User: What is the target, and where does the binder sit?

Model: The target is NusB, a bacterial transcription antitermination protein. A 67-residue helical minibinder lies against a mostly helical site that mixes nonpolar, aromatic and charged side chains.

User: Here is the target sequence: MAEMKKTIDNKPAPKGEKKANRRGAARLAAVQALYQMDVGGAGLNDIFAEFESHWLGNEVEGDQYLPAEQAFFQDVVSGVVRDQAKLDPLIDVALAKGWPLARIDAILRAVMRAGAYELEHRKDVPARVVVSEYVDVANAFVEGEETGMVNAVLDQIARQFRADEFSRG

And here is the starting binder: MARELARTVLRFLLRRFGPESLDDEEDYEEALKLFRMVMSPSGGTSPEEVKELFREFFEELKELYRR

Predicted complex (target, then binder):
Amino acid sequence: MAEMKKTIDNKPAPKGEKKANRRGAARLAAVQALYQMDVGGAGLNDIFAEFESHWLGNEVEGDQYLPAEQAFFQDVVSGVVRDQAKLDPLIDVALAKGWPLARIDAILRAVMRAGAYELEHRKDVPARVVVSEYVDVANAFVEGEETGMVNAVLDQIARQFRADEFSRG
Amino acid sequence: MARELARTVLRFLLRRFGPESLDDEEDYEEALKLFRMVMSPSGGTSPEEVKELFREFFEELKELYRR
Repeated sequence: MAEMKKTIDNKPAPKGEKKANRRGAARLAAVQALYQMDVGGAGLNDIFAEFESHWLGNEVEGDQYLPAEQAFFQDVVSGVVRDQAKLDPLIDVALAKGWPLARIDAILRAVMRAGAYELEHRKDVPARVVVSEYVDVANAFVEGEETGMVNAVLDQIARQFRADEFSRG
Repeated sequence: MARELARTVLRFLLRRFGPESLDDEEDYEEALKLFRMVMSPSGGTSPEEVKELFREFFEELKELYRR
């Protein structure tokens, strides 16, 4: 509990950023789903059915459908599954020497895969923001130096996919 | 298992909403909505269990921030 309170106090308290909060939650959901598929053997259809079931059957009022976030979640999860054979070598190259992707914590591997996918395929968000968002996701699961690894990997991948966004200034 | 994930998700969400969100009814409902979105792919956790975990941990945070 004390750590949770400390974490909350350190975060800027931006009010009216519902879209950013919603997209961040969708990123977290995608990472969690990819993790479950990787370590738990869950299938893509089962993940999507479970997500849809919770959404449609919930009693939460108001805007209980988040179609943009649902579409984002489905795009990232299915995209990573489809493109993993291409994404994983890029992540391997970006990892520190002697650290193969298969030996990285499975949750961090999911973060890196989702981040790499988004950097390549969804250019509506600046690369530096995408990197920061996935570091925040990683920080929810792990503490310390491991988030630095996520940052370094995704920053290198961002520079490969989006060189035009990185000025020399 | 579900409890550890719930704690992780709530930590993530409350970092983004900030401490003041604990008293704002609109922010509470928004956080609950997002919490359910993130918890749903986990499997093995019913919609009712998800709501109860949110209430439990949210109340713990309110108690932690009480003066």

How are edits to it judged?

Model: Each variant is compared with the baseline, the best design so far. All structures and effects on binding come from computation, not from experiment.

User: What does Arg7→Gly + Arg15→Gln + Pro47→Asn do?

Model: Predicted affinity decreases, so the baseline stays. The arginines lie against the target's Met4 and Thr7, and neither replacement keeps a steady contact. Asn47 still meets target His54 and adds a hydrogen bond to Asn58, apparently too little to compensate. Glycine may also loosen the binder's first helix.

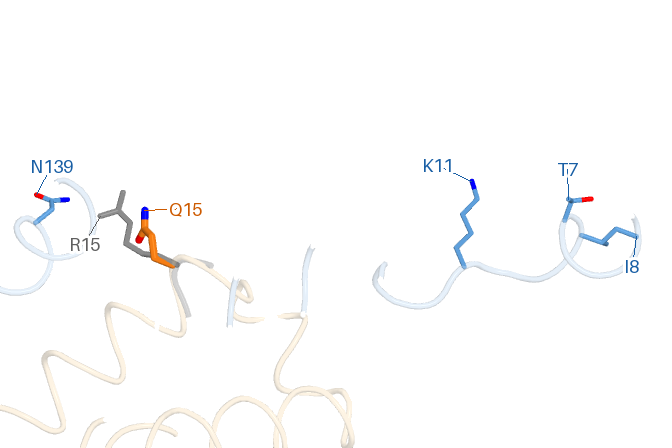
Arg15→Gln near target Thr7, Ile8 and Asn139, with the old side chain gray, the new one orange and target residues blue. Only one of the repeated predictions is pictured each time, with dashes for its possible hydrogen bonds; the text counts only contacts that most of the models share.

User: And Arg15→His + Leu34→Phe?

Model: This variant is far less likely to bind, by the model, and is dropped. Binder Leu34 nestles against the target's Asn21, Arg22 and Ala25, where a ring may be too bulky. No reliable pose emerges, however, so the cause stays uncertain.

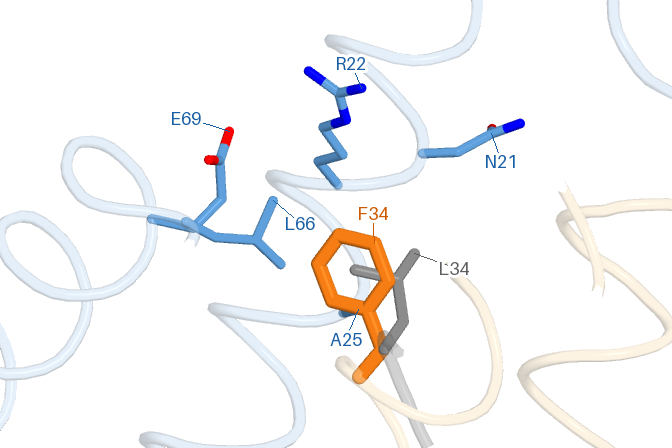
Leu34→Phe beside target Asn21, Arg22 and Ala25.

User: What about Phe12→Ser + Phe17→Trp?

Model: The modelled interaction gets much weaker. Binder Phe12 covers a largely nonpolar patch formed by the target's Gly24, Leu28, Asp136, Val137 and Ala140. Small, polar serine only grazes it, Trp17 finds no steady partner, and the binder shifts. Uncovering that patch is the likely cost, and Phe12 stays.

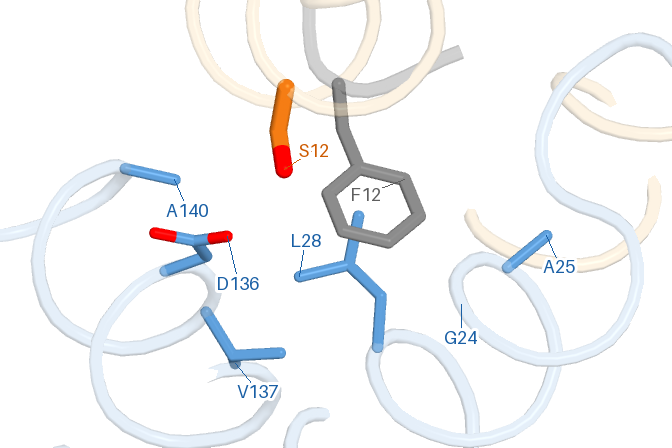
Phe12→Ser facing target Leu28, Asp136, Val137 and Ala140.

User: How does Leu5→Arg + Phe17→Tyr fare?

Model: It is a far poorer predicted binder and is set aside. Arg5 keeps leucine's contact with target Gln32 and adds a hydrogen bond, while Tyr17 sits closer against target Asn21. Yet the pose moves, and binder Met37 and Pro41 lose the target's Phe51 and Phe73, respectively. Local gains seem not to repay that disturbance.

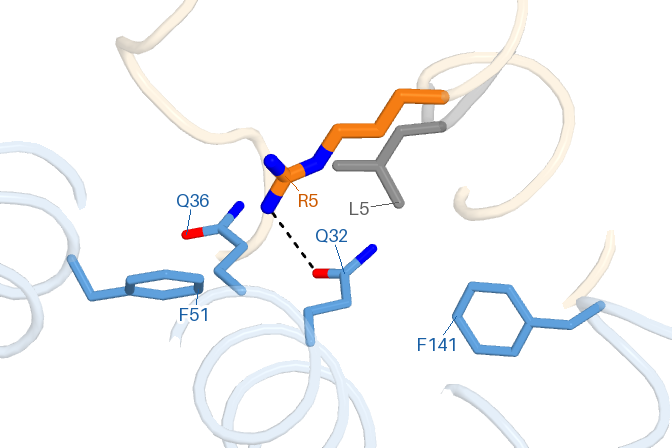
Leu5→Arg near target Gln32, Gln36 and Phe141.

User: What happens with Ser40→Ala + Pro41→Ala?

Model: Predicted affinity increases, and this becomes the baseline. Ala40 keeps serine's contacts with target Phe51 and His54. Ala41 keeps proline's with target Phe51 and Phe73, and also reaches Ala29. Methyl groups plausibly suit this aromatic surface, and alanine favors a helix more than either old residue, though the two edits' shares can't be separated.

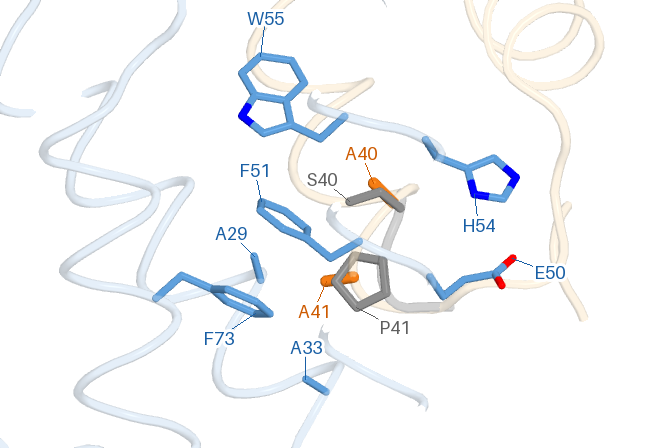
Ser40→Ala + Pro41→Ala against target Ala29, Phe51, His54 and Phe73.

User: And Arg36→Ala + Ala40→Ile?

Model: The modelled interaction gets weaker, so neither edit is kept. Position 36 trades glancing contacts with target Trp55 and Asn58 for one with Val60. Ile40 meets the same target rings as alanine, but the backbone of binder Ser42 and Thr45 loses hydrogen bonds to target Gln36 and His54. The branched side chain may prop the surfaces apart.

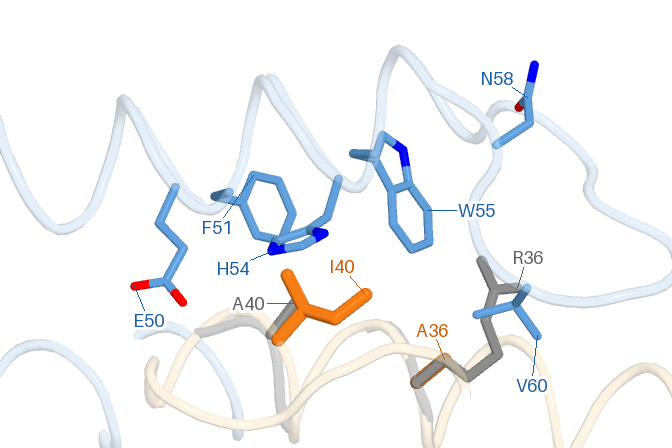
Arg36→Ala + Ala40→Ile near target Phe51, His54, Trp55 and Val60.

User: What comes of Arg15→Met + Glu30→Asn?

Model: The result is a poorer predicted binder, and the baseline holds. In that baseline, binder Arg15 forms a salt bridge with target Asp136 and a hydrogen bond to its backbone, while binder Glu30 pairs with target Arg22. The neutral replacements give up both charge pairs, which probably explains the decline.

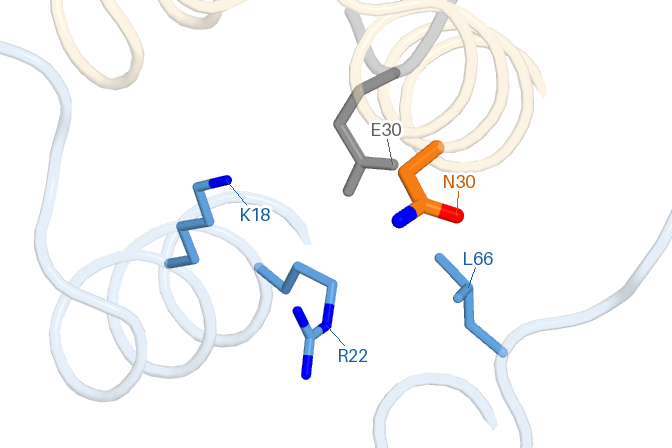
Glu30→Asn near target Lys18, Arg22 and Leu66.

User: How about Thr8→Asn + Arg11→Leu + Phe17→Tyr?

Model: Predicted affinity decreases, and the edits are discarded. Binder Thr8 touches target Ala140 and Phe141, whereas the more polar Asn8 keeps only Ala140. Leu11 cannot make arginine's hydrogen bond to the Ala140 backbone and instead meets target Met4 and Ile8. Tyr17 rests on target Asn21. No single edit can be blamed.

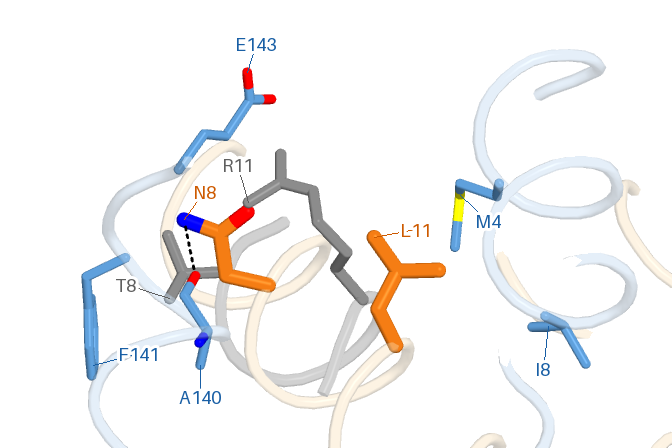
Thr8→Asn + Arg11→Leu near target Met4, Ile8, Ala140 and Phe141.

User: What does Lys33→Asn + Leu34→Met + Met37→Ile do?

Model: By the model, it is less likely to bind, so the baseline stands. Asn33 removes a positive charge near target Arg22, Met34 keeps leucine's partners, and all three new residues engage target Tyr65. But Ile37 loses methionine's contacts with target Ala25 and Ala26, perhaps because branching next to the backbone fits poorly here.

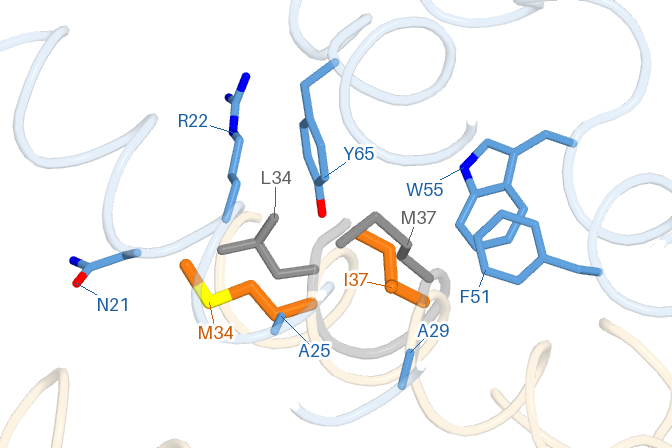
Leu34→Met + Met37→Ile near target Arg22, Ala25, Phe51, Trp55 and Tyr65.

User: And Arg15→Gln + Glu30→Asp?

Model: The modelled interaction weakens, and the variant is dropped. The shorter Asp30 still pairs with target Arg22, though it no longer lies against Lys18. Gln15 loses the salt bridge to target Asp136. With the acid's pairing preserved, suspicion falls mainly on the missing arginine.

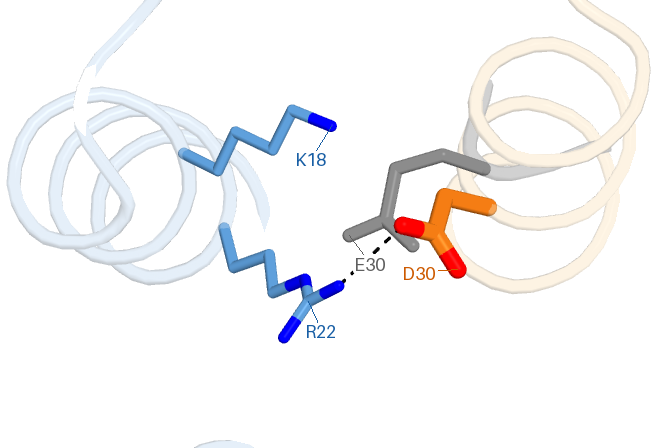
Glu30→Asp beside target Lys18 and Arg22.

User: What about Asp27→Phe + Lys33→Tyr?

Model: Predicted affinity is about the same, so the baseline is retained. Tyr33 removes the like charge near target Arg22 and lies against Tyr65 and Leu66, while Phe27 loses aspartate's contact with target Pro12. The effects may be small or may cancel.

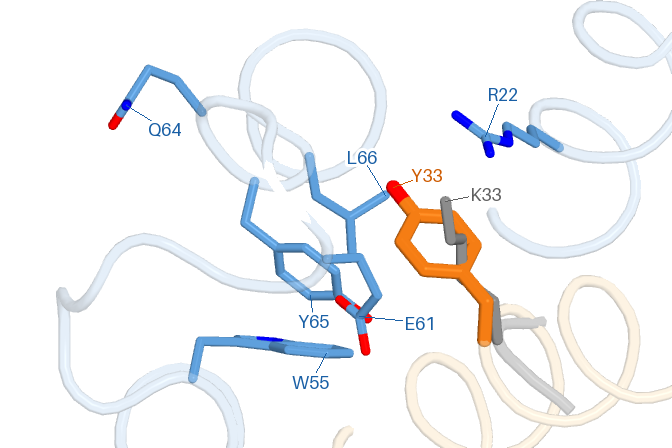
Lys33→Tyr near target Arg22, Tyr65 and Leu66.

User: How does Phe17→Ala + Ser42→Ala + Lys51→Arg turn out?

Model: It is a better predicted binder, and all three edits enter the baseline. Ala17 merely brushes target Asn21, much as phenylalanine does, and binder position 51 has no steady target contact either way. Ala42 stays against target Gln32 but loses a backbone hydrogen bond to Gln36. The contacts don't explain the gain; steadier helices are one possibility.

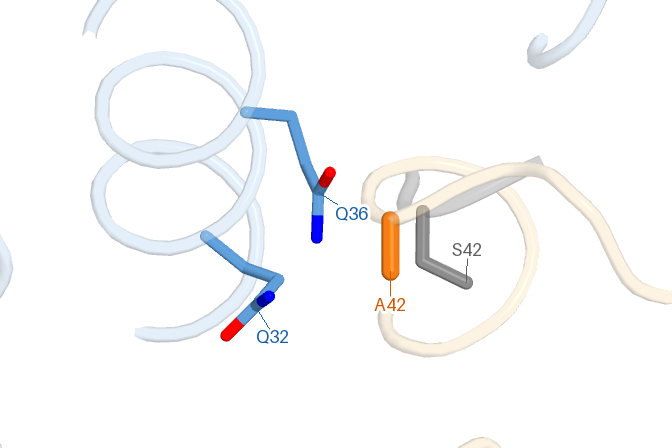
Ser42→Ala beside target Gln32 and Gln36.

User: And Glu29→Lys + Leu61→Met?

Model: The modelled interaction is essentially unchanged, and the edits aren't adopted. Neither position has a steady target contact before or after, which may be why even a charge reversal passes unnoticed.

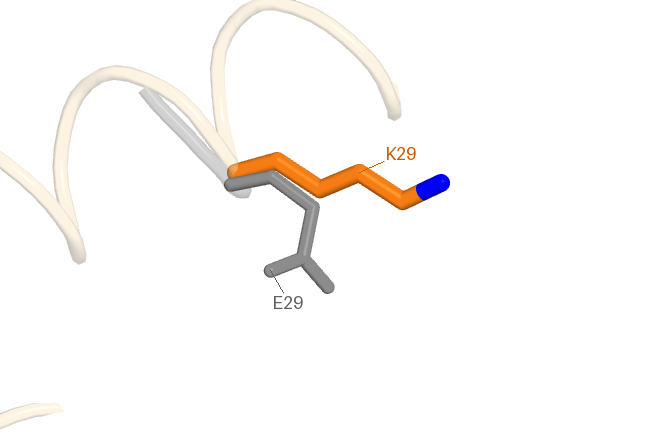
Glu29→Lys, with no target residue close enough to be drawn.

User: What happens with Leu5→Glu + Asp27→Glu + Pro47→Val?

Model: It is about as likely to bind, by the model, so the baseline remains. Glu5 gives up leucine's contact with target Gln32, Glu27 only skims target Pro12, and Val47 takes proline's place against target His54. Leucine thus seems dispensable at position 5, despite the earlier result with arginine.

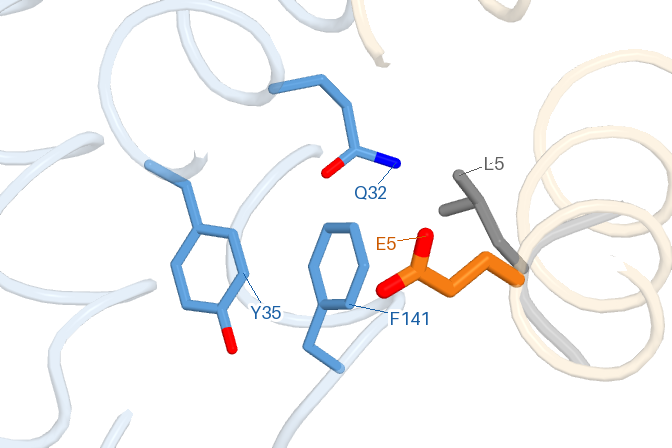
Leu5→Glu near target Gln32, Tyr35 and Phe141.

User: What about Leu13→Phe + Arg16→Glu?

Model: Predicted affinity decreases sharply, and the variant is rejected. Binder Arg16 forms salt bridges with target Glu133 and Asp136 and a hydrogen bond to the Ala20 backbone. Glu16 loses these and puts a negative charge beside Asp136, and binder Arg15 loses its bridge too. Repulsion probably outweighs Phe13's closer contact with target Ala25.

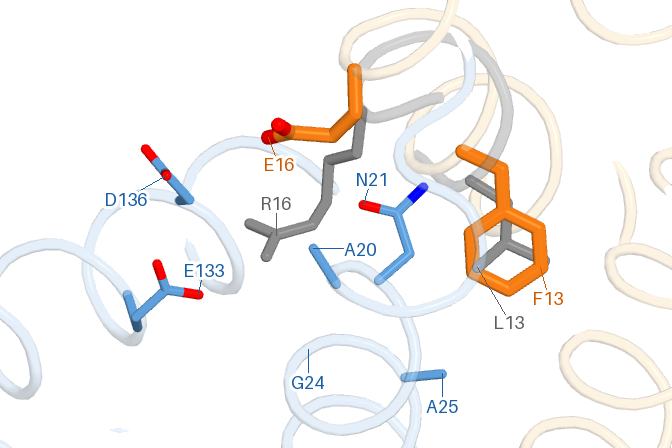
Leu13→Phe + Arg16→Glu near target Ala20, Ala25, Glu133 and Asp136.

User: And Phe12→Leu + Ala42→Gly?

Model: This is a much poorer predicted binder, so both baseline residues stay. Leu12 reaches target Leu28, Val137 and Ala140 but misses Gly24 and Asp136, which the ring covers. Gly42 hardly meets target Gln32 and may loosen its helix. Together with the serine variant, this suggests position 12 needs breadth as well as nonpolar character.

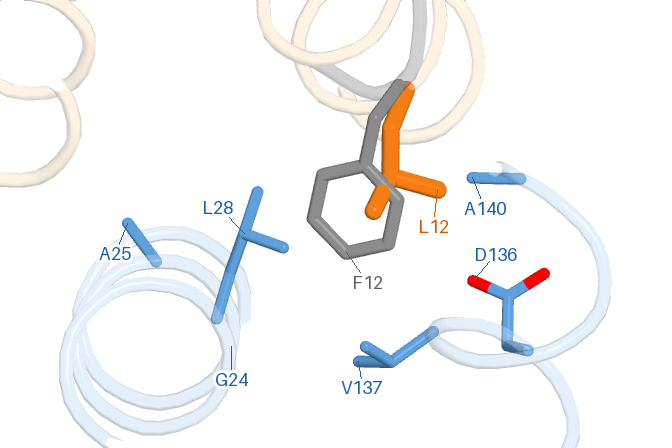
Phe12→Leu facing target Gly24, Leu28, Asp136, Val137 and Ala140.

User: How does Asp27→Ala + Lys33→Ile do?

Model: Predicted affinity holds about level, leaving the baseline in place. Position 27 has no steady target contact with either residue. Ile33 replaces the charge near target Arg22 with packing against Trp55, Val60, Gln64 and Leu66. As with tyrosine, extra contact at this position brings no evident benefit.

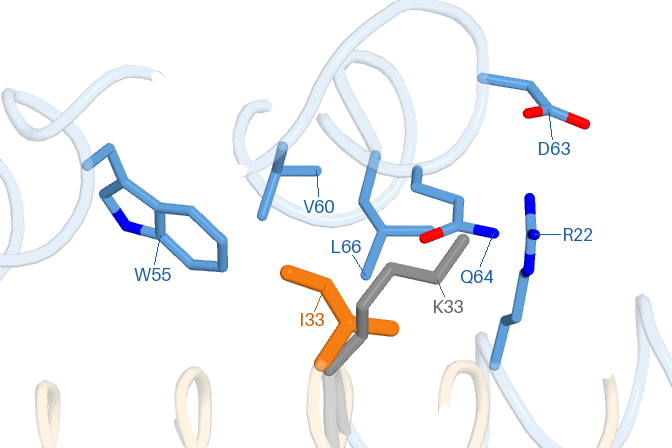
Lys33→Ile near target Arg22, Trp55, Val60, Gln64 and Leu66.

User: What does Arg15→Asn + Ala41→Val do?

Model: The modelled interaction gets weaker, and the edits are left behind. Asn15 loses the salt bridge to target Asp136. Val41 adds target Gln32, Ala33 and Gln36 to alanine's partners, but binder Ala42 and Thr45 lose their contacts with target Gln32 and His54. The lost charge, crowding or both could be responsible.

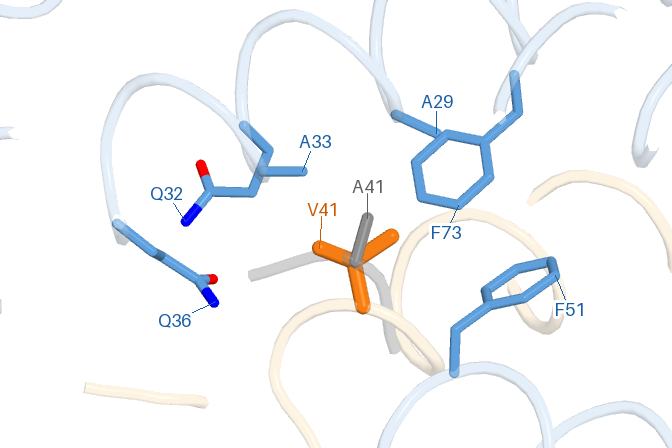
Ala41→Val among target Ala29, Gln32, Ala33, Phe51 and Phe73.

User: And Leu14→Val + Met37→Leu?

Model: This variant is more likely to bind, by the model, and becomes the baseline. Position 14 has no steady target contact before or after. Leu37 lets go of target Leu66 and Glu69 but keeps Ala25, Ala26, Phe51 and Trp55, whereas isoleucine misses both alanines. Leucine may fill this pocket with less flexibility than methionine, though Val14 could contribute indirectly.

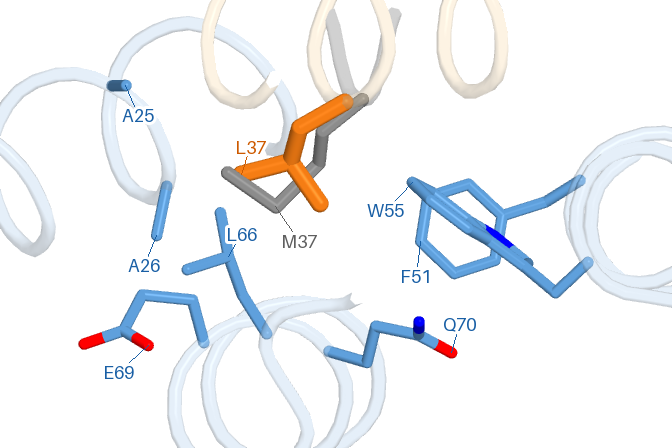
Met37→Leu against target Ala25, Ala26, Phe51 and Trp55.

User: Which design is best overall?

Model: That last baseline, a far better predicted binder than the start, with a confidently modelled interface. It carries Leu14→Val + Phe17→Ala + Met37→Leu + Ser40→Ala + Pro41→Ala + Ser42→Ala + Lys51→Arg.

Its sequence is: MARELARTVLRFLVRRAGPESLDDEEDYEEALKLFRLVMAAAGGTSPEEVRELFREFFEELKELYRR

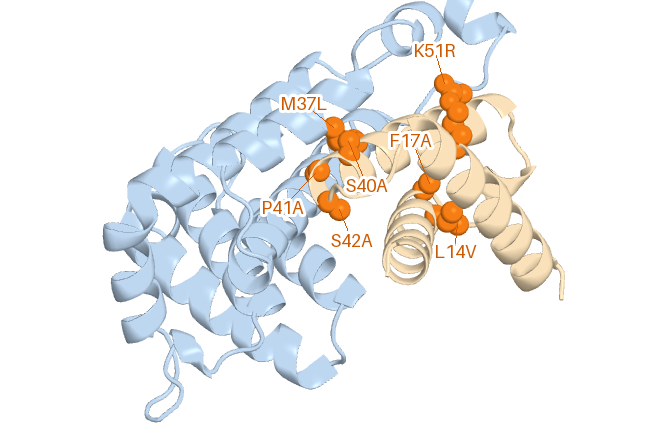
The final complex, with the target pale blue, the binder pale orange and side chains that differ from the start as orange spheres.

User: So what does this target want from a binder?

Model: The predictions favor two nonpolar anchors flanked by complementary charges, although the edits come in groups, so each position's role is inferred. On the binder's first helix, Phe12 spreads a ring over the target's Leu28, Val137 and Ala140, with Thr8 alongside. On its third helix, Leu34, Leu37 and Val38 gather around target Ala25, and small alanines at 40 to 42 fit against target Phe51, His54, Phe73 and Gln32. Binder Arg15 and Arg16 face the target's acidic Asp136 and Glu133, while binder Glu30 meets target Lys18 and Arg22.

Binder positions 27, 29, 33 and 61 look tolerant. The predictions argue against shrinking Phe12, replacing Arg15, putting an acid at 16, adding bulk at 17 or 34, and placing side chains that branch next to the backbone at 37, 40 or 41.